# Nanobody variants against an HxlR-family regulator

The target is a bacterial transcriptional regulator of the HxlR family.

Target sequence: MATQQKSLCPINLALEVFGDRWSLLIVRDMMFAGKRHFREFLQSEEGISSNILTERLGKLVECGVLGKTDDPTHKQKAIYSLTPMGIDLLPVVTQIGIWGRKHTAATKASGAPAAALEKGGPPLQKKMRASLRKAHLGRADTA

Starting nanobody, numbered sequentially along the chain: EVQLVESGGGVVQPGGSLRLSCVASRIDFELLIMAWYRQTPGNQRDWLATILSNGSAIYADSVKGRFTVSRDNAKNTVYLQMNSLRPEDTALYYCRDFAGDYWGQGTLVTVSS

The two are predicted to dock like this:
């Protein structure tokens, strides 16, 4: 039997990385809630199971979205960081939130961050990207 | 691990003002999207305001024009300035990060004559 060859469309290739239910929620939590540890991700309101979270974090590390620094004594104390590739998802997560606010059942409360991000535009995006680079890539020249 | 500690609540007359504080224990506080909520007994928590890292804020209609949220990233602190207080503002006030996984103990605001 011949195996169907995968599409090389960049949209399809991106969806192979983050097109599941959970990957962009993990990234959202890192970017906007400062989450870095397995137990923090497990607490999400969307209710990801520990088995799925383990698999998704592993996939995101393998494909280069995240980096991981292990705690040799406690697996759940490992620290996850966004890579430059992961930080480049900021506009993607932002646009998903903006679309979701306008077209789905988001409440005023749940959509407020997306509304503010849309209003802030490129200058806000630039500031947030710089802050993410400082927090995740170890820039030592600022607090 | 996020720890959130609210303070500044108290008893105030209608028309009065209070300023609430929320101190967060995170080294990456400047990235956090923060929000204020309140709760009366027997009711769900009501969202009041959300603030981004740059100080941009969105408010619930019920408090727009009376409440102002602000932040001081150097102090890991978010503030809620409450003006023109009404008896209906009596509630336990909470701050919360965007993900909503962690709640502090809250600070009580009582508006009465």
């Amino acid at each position: 039997m011949a195996t169907q060859q995968k599409s090389l469309c960049p949209i399809n290739l991106a969806l192979e990385v983050f097109g599941d239910r959970w990957s962009l929620l993990i990234v959202r939590d890192m970017m906007f809630a400062g989450k870095r540890h397995f137990r923090e991700f497990l607490q999400s309101e969307e209710g990801i199971s520990s088995n799925i979270l383990t698999e998704r974090l592993g996939k995101l590390v393998e494909c280069g979205v995240l980096g991981k620094t292990d705690d040799p004594t406690h697996k759940q104390k490992a620290i996850y960081s966004l890579t430059p590739m992961g930080i480049d998802l900021l506009p993607v997560v932002t646009q998903i939130g903006i679309w979701g606010r306008k077209h789905t059942a988001a409440t005023k409360a749940s959509g407020a961050p997306a509304a503010a991000l849309e209003k802030g535009g490129p200058p806000l995006q630039k500031k947030m990207r710089a802050s993410l680079r400082k927090a995740h890539l170890g820039r030592a020249d600022t607090a | 691990e996020v720890q959130l500690v609210e303070s500044g609540g108290g008893v105030v007359q209608p028309g009065g003002s209070l300023r609430l504080s929320c101190v967060a224990s995170r080294i990456d506080f400047e990235l956090l999207i923060m929000a204020w909520y309140r709760q009366t007994p027997g009711n769900q928590r009501d969202w009041l305001a959300t603030i981004l890292s740059n100080g941009s804020a969105i408010y619930a209609d019920s408090v727009k024009g009376r409440f102002t949220v602000s932040r001081d990233n150097a102090k890991n602190t978010v503030y809620l300035q409450m003006n023109s207080l009404r008896p209906e503002d009596t509630a336990l006030y909470y701050c919360r990060d965007f993900a909503g996984d962690y709640w502090g103990q809250g600070t009580l605001v009582t508006v009465s004559s």

All structures and effects described here are computed, not measured, and may not reflect real binding.

## 1. Ser53→Thr and Phe98→Trp

After Ser53→Thr in CDR2 and Phe98→Trp in CDR3, predicted binding deteriorates. In the starting design, Ser53 grazes target Met128, and Phe98 rests against target Arg28, Phe32 and Pro113. The variant cannot be placed reliably. Either larger side chain could crowd its site, and the starting design remains the template.

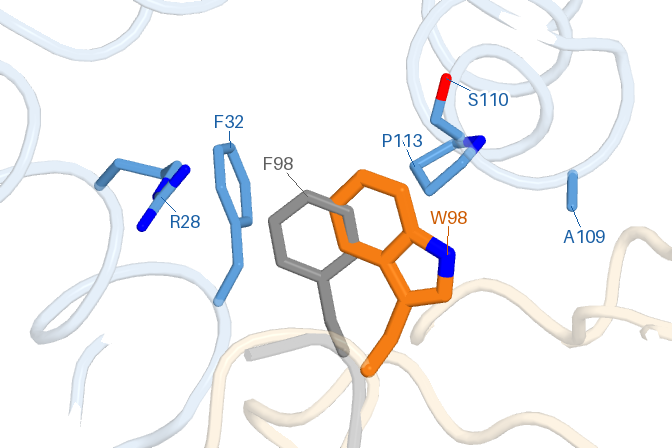
Phe98→Trp, overlaid on the earlier pose near target Arg28, Phe32 and Pro113, with the old side chain gray, the new one orange and target residues blue. In every panel, a dashed line is a polar contact in that particular model; the discussion ignores those that don't recur across predictions.

## 2. Leu32→Val

The Leu32→Val variant shows a predicted gain in affinity. Both CDR1 side chains contact target Ala33, and binder Leu52 now also reaches target Leu124. The shorter valine may let the nanobody settle differently, although the local contacts do not explain the gain. This variant becomes the template.

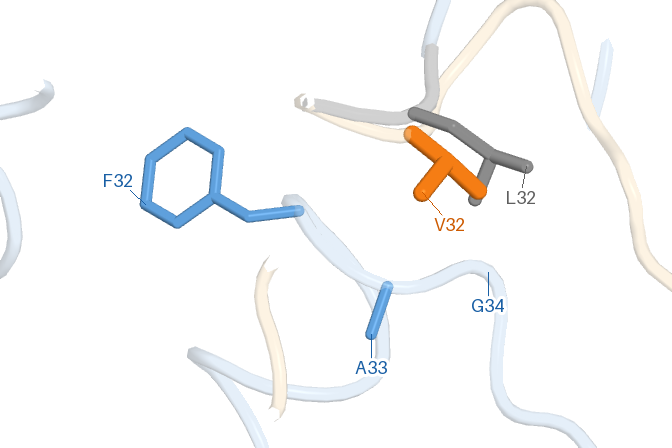
Leu32→Val beside target Phe32, Ala33 and Gly34.

## 3. Leu52→Tyr

Given Leu52→Tyr, the variant is expected to fall far short of the template in binding. Leu52 of CDR2 lies against a hydrophobic, helical patch formed by target Ala116, Leu117 and Leu124. With tyrosine, no dependable pose emerges, perhaps because the patch cannot accommodate a long, rigid ring with a polar tip. Leucine stays.

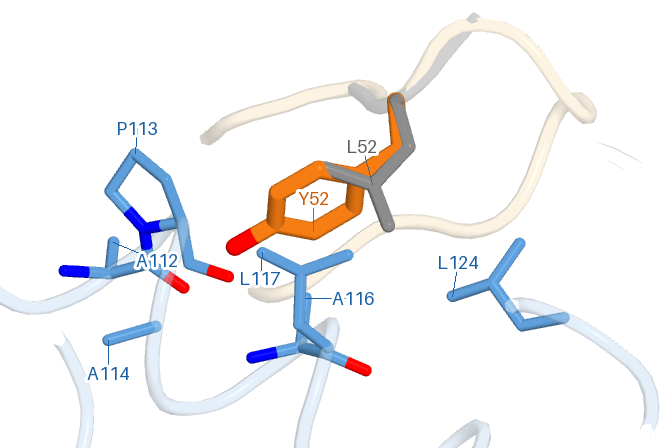
Leu52→Tyr, overlaid on the earlier pose near target Ala116, Leu117 and Leu124.

## 4. Ala99→Leu

With Ala99→Leu, modelled binding holds steady against the template. Ala99 in CDR3 only brushes target Ala33, Lys35 and Glu45. Leucine makes firmer contact with Ala33, but binder Leu52 loses target Leu124. A hydrocarbon side chain probably offers little to the charged residues nearby. The mutation is not adopted.

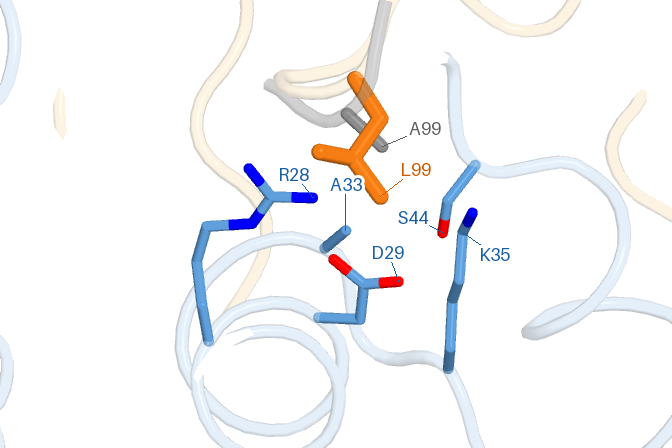
Ala99→Leu near target Arg28, Ala33 and Lys35.

## 5. Leu31→Asn and Leu52→Tyr

The Leu31→Asn, Leu52→Tyr variant's engagement with the target is predicted to fade sharply. In the template, Leu31 of CDR1 covers target Ser131, Leu132 and Ala135, while Leu52 occupies its hydrophobic patch. The variant's position is unresolved. Tyr52 alone already causes a large predicted loss, so the cost of polar Asn31 is unknown. Neither mutation is kept.

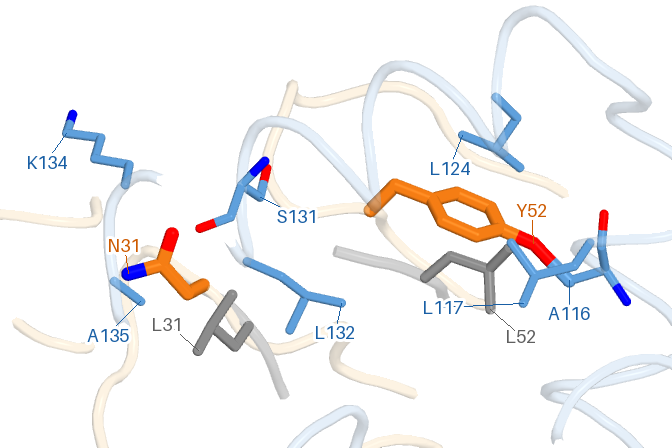
Leu52→Tyr and Leu31→Asn, with target Ala116, Leu117, Leu124, Leu132 and Ala135.

## 6. Thr50→Gln

In the presence of Thr50→Gln, computed binding appears greatly diminished. Thr50 in CDR2 sits against target Pro113, and the glutamine variant yields no reliable complex. A compact side chain seems to suit this close approach to the helix, where a longer amide may lack both room and hydrogen-bond partners. The template is unchanged.

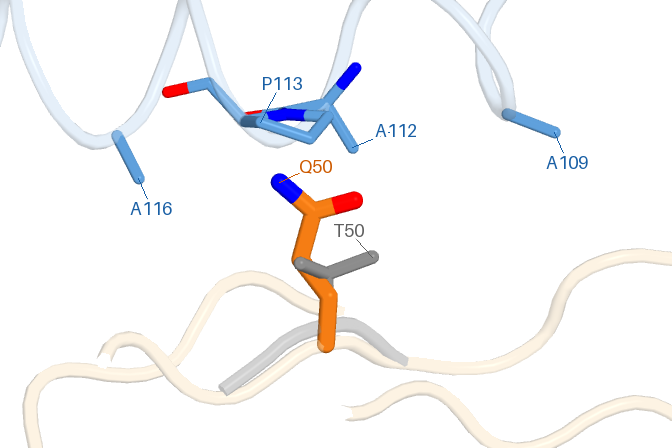
Thr50→Gln, overlaid on the earlier pose near target Ala112, Pro113 and Ala116.

## 7. Asp97→Trp and Phe98→Val

After Asp97→Trp and Phe98→Val in CDR3, predicted binding deteriorates severely. Asp97 has no consistent target contact, whereas Phe98 bridges target Arg28, Phe32 and Pro113. The variant has no trustworthy pose. Valine may underfill the aromatic site, or tryptophan may distort the loop. Both mutations are discarded.

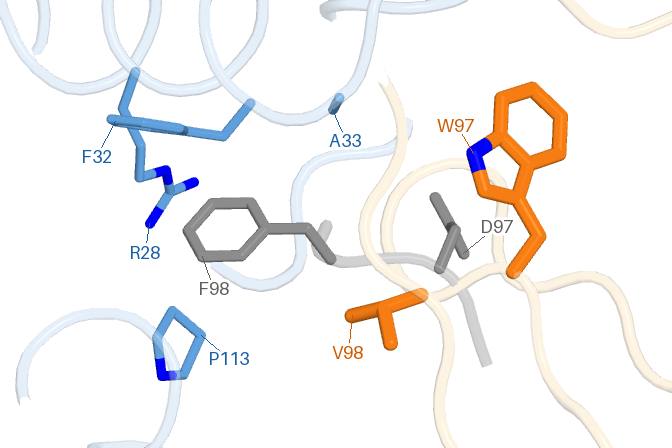
Phe98→Val and Asp97→Trp near target Arg28, Phe32, Ala33 and Pro113.

## 8. Asn54→Trp

The Asn54→Trp variant gains predicted affinity. Asn54 in CDR2 hardly reaches target Leu124 and Lys127. Tryptophan lies against Lys127 and hydrogen-bonds to target Ser131, suggesting that a broad ring with a donor group suits this stretch of helix. The backbone of binder Ala57 also gains a hydrogen bond to target Lys119, although binder Leu31 loses target Ala135. This is the new template.

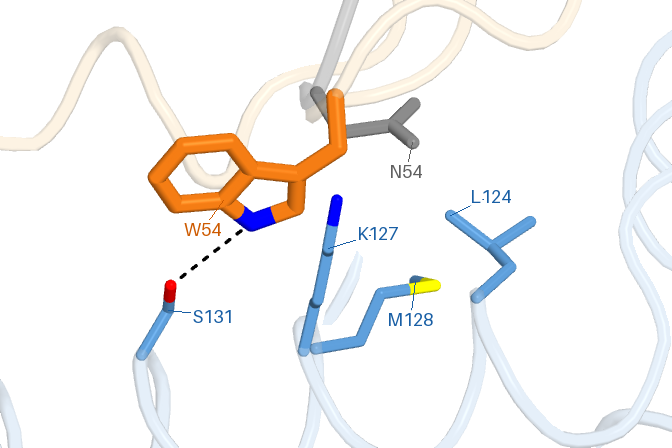
Asn54→Trp beside target Leu124, Lys127, Met128 and Ser131.

## 9. Ile58→Val

Given Ile58→Val, the variant is expected to surpass the template in binding. Ile58 in CDR2 contacts target Ala115 and Ala116, and valine keeps both while adding Ala112. Removing one carbon plausibly allows a closer fit against this flat, alanine-rich helical face. Val58 is carried forward.

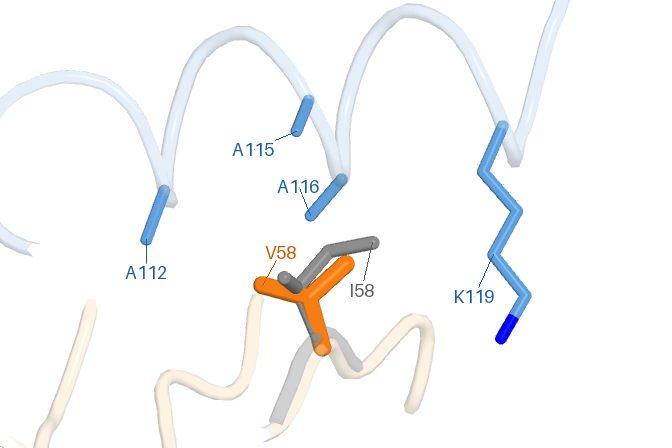
Ile58→Val against target Ala112, Ala115 and Ala116.

## 10. Ser56→Asn and Phe98→Leu

With Ser56→Asn and Phe98→Leu, modelled binding falls well below that of the template. Ser56 in CDR2 hydrogen-bonds to the backbone of target Ala116, whereas asparagine instead contacts target Leu124. Leu98 only skims target Ala33 and Pro113, giving up the ring's packing with Arg28 and Phe32.

Binder Trp54 also loses target Met128, and the bond from binder Ala57 to target Lys119 disappears. Either mutation could account for the decline, and neither is retained.

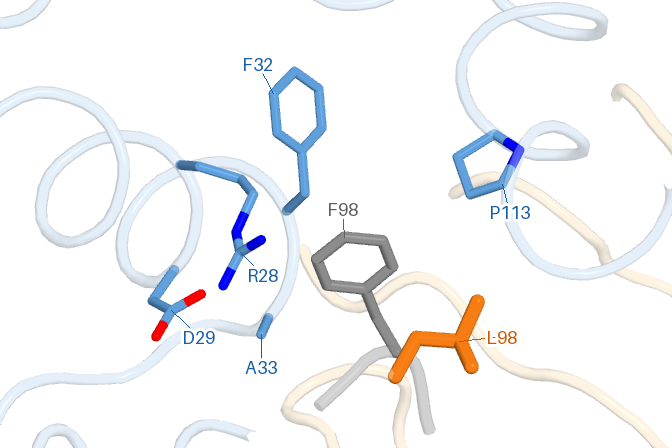
Phe98→Leu near target Arg28, Phe32, Ala33 and Pro113.

## 11. Leu31→Tyr

The Leu31→Tyr variant's engagement with the target likely weakens greatly in the model. Leu31 contacts target Ser131 and Leu132, but with tyrosine the binding arrangement becomes uncertain. The site may need a nonpolar side chain of moderate size, so that the ring is too bulky. The template keeps leucine.

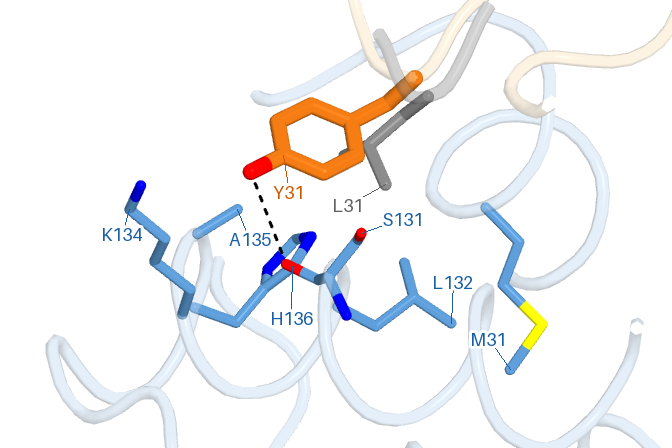
Leu31→Tyr near target Ser131, Leu132 and Ala135.

## 12. Trp54→Asp and Phe98→Tyr

In the presence of Trp54→Asp and Phe98→Tyr, predicted binding appears diminished. Trp54 rests on target Lys127 and Met128 and hydrogen-bonds to Ser131 and the Lys127 backbone, while aspartate contacts only Leu124. Nearby, binder Ser56 and Ala57 lose their hydrogen bonds, and Val58 loses target Ala115.

Tyr98 preserves the phenylalanine's contacts, so removal of the tryptophan is the likelier cause, though it is not isolated. The template stands.

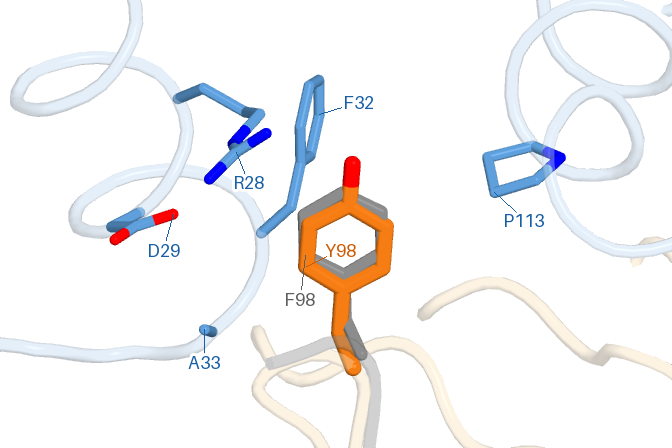
Phe98→Tyr near target Arg28, Phe32 and Pro113.

## 13. Phe98→Tyr and Ala99→Arg

After Phe98→Tyr and Ala99→Arg, predicted binding improves. Tyr98 maintains contact with target Arg28, Phe32 and Pro113 and adds Ala33. Where alanine made only glancing contacts, Arg99 forms salt bridges with target Glu45 and Glu46, and its backbone hydrogen-bonds to target Lys35. It also lies against target Ala33 and Arg28.

Pairing with the acidic loop plausibly outweighs repulsion from Arg28, but the two mutations share the credit. Elsewhere, binder Glu30 gains a hydrogen bond to target Ser131, and binder Ser56 gains packing against target Ala116. Both mutations enter the template.

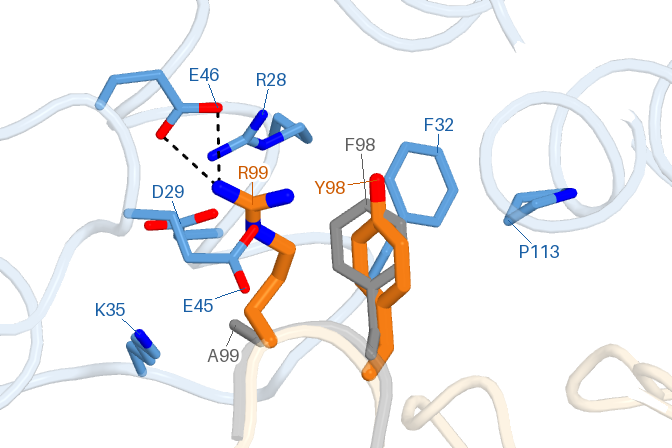
Ala99→Arg and Phe98→Tyr with target Arg28, Phe32, Lys35, Glu45, Glu46 and Pro113.

## 14. Ser53→Leu

The Ser53→Leu variant shows a large predicted loss of affinity. Leucine contacts target Met128, which serine only grazes. However, neighboring Trp54 loses both Met128 and its hydrogen bond to target Ser131, and binder Ser56 no longer packs against target Ala116. The added bulk seems to displace more useful CDR2 contacts, so serine is retained.

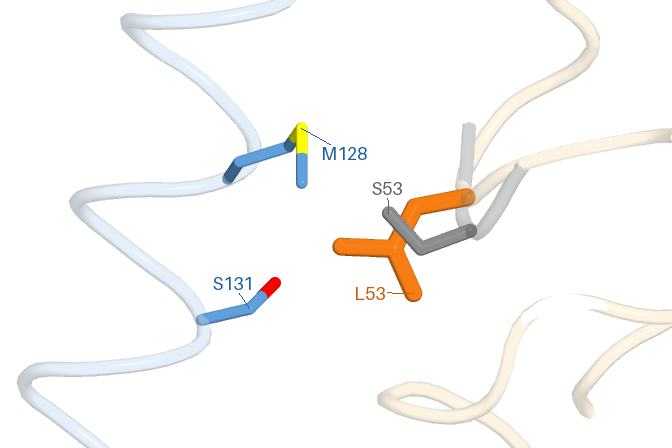
Ser53→Leu beside target Met128 and Ser131.

## 15. Arg99→Val and Asp101→Arg

Given Arg99→Val and Asp101→Arg, the variant is expected to bind much more weakly than the template. Val99 lacks the salt bridges to target Glu45 and Glu46 and the backbone bond to Lys35. Asp101 in CDR3 rests against target Gln43, whereas arginine only brushes Gln43 and Ser44. Binder Trp54 also loses target Leu124.

The relocated positive charge does not restore the lost pairing, which may explain the decline, although the mutations are not tested separately. Neither is adopted.

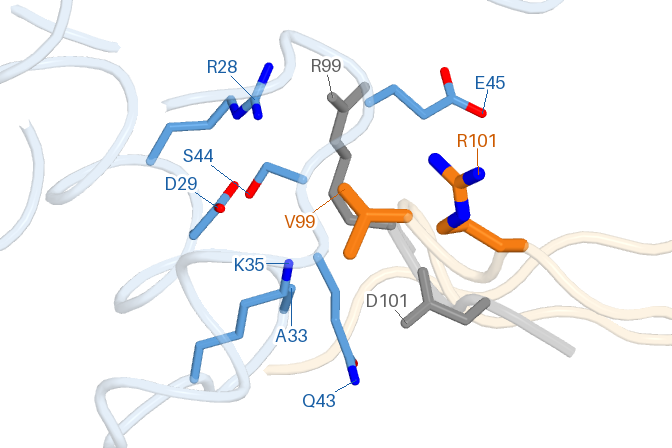
Arg99→Val and Asp101→Arg near target Arg28, Lys35, Gln43, Ser44 and Glu45.

## The best design

The best design is variant 13, which carries Leu32→Val, Asn54→Trp, Ile58→Val, Phe98→Tyr and Ala99→Arg. Its interface is modelled with confidence, and its predicted binding is far better than that of the starting nanobody.

Final sequence: EVQLVESGGGVVQPGGSLRLSCVASRIDFELVIMAWYRQTPGNQRDWLATILSWGSAVYADSVKGRFTVSRDNAKNTVYLQMNSLRPEDTALYYCRDYRGDYWGQGTLVTVSS

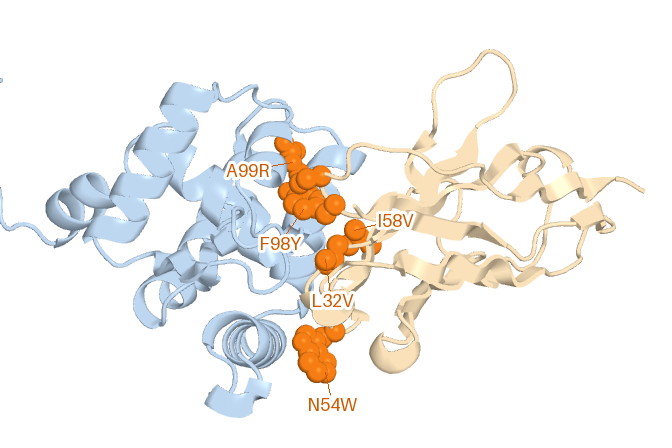
The whole final complex, with the target pale blue, the binder pale orange and side chains that differ from the start as orange spheres.

## What the predictions favor

Along the target's helical surface from Ala112 to Ala135, the predictions favor closely fitted side chains. Compact Thr50 and Val58 meet the face around target Ala112, Leu52 covers Ala116 and Leu117, and Leu31 covers Leu132. Trp54 supplies both a broad ring and hydrogen bonding at target Lys127 and Ser131, with small serines nearby at binder positions 53 and 56.

Around target Phe32 and Ala33, the preferred binder has valine at 32 and phenylalanine or tyrosine at 98. Arg99 adds a long, positive side chain that reaches target Glu45 and Glu46, although neither position 98 nor Arg99 is varied alone. Other contacts come from positions that are never mutated: binder Ile33 pairs backbones with target Phe32, framework Trp47 rests on target Lys108, Ala109 and Ala112, and framework Asp61 forms a salt bridge with Lys108.

The predictions disfavor tyrosine at binder positions 31 and 52, glutamine at 50 and leucine at 53. Paired mutations also suggest avoiding nonaromatic residues at 98 and the removal of Trp54 or Arg99. A new contact is unlikely to help if it displaces those of its neighbors.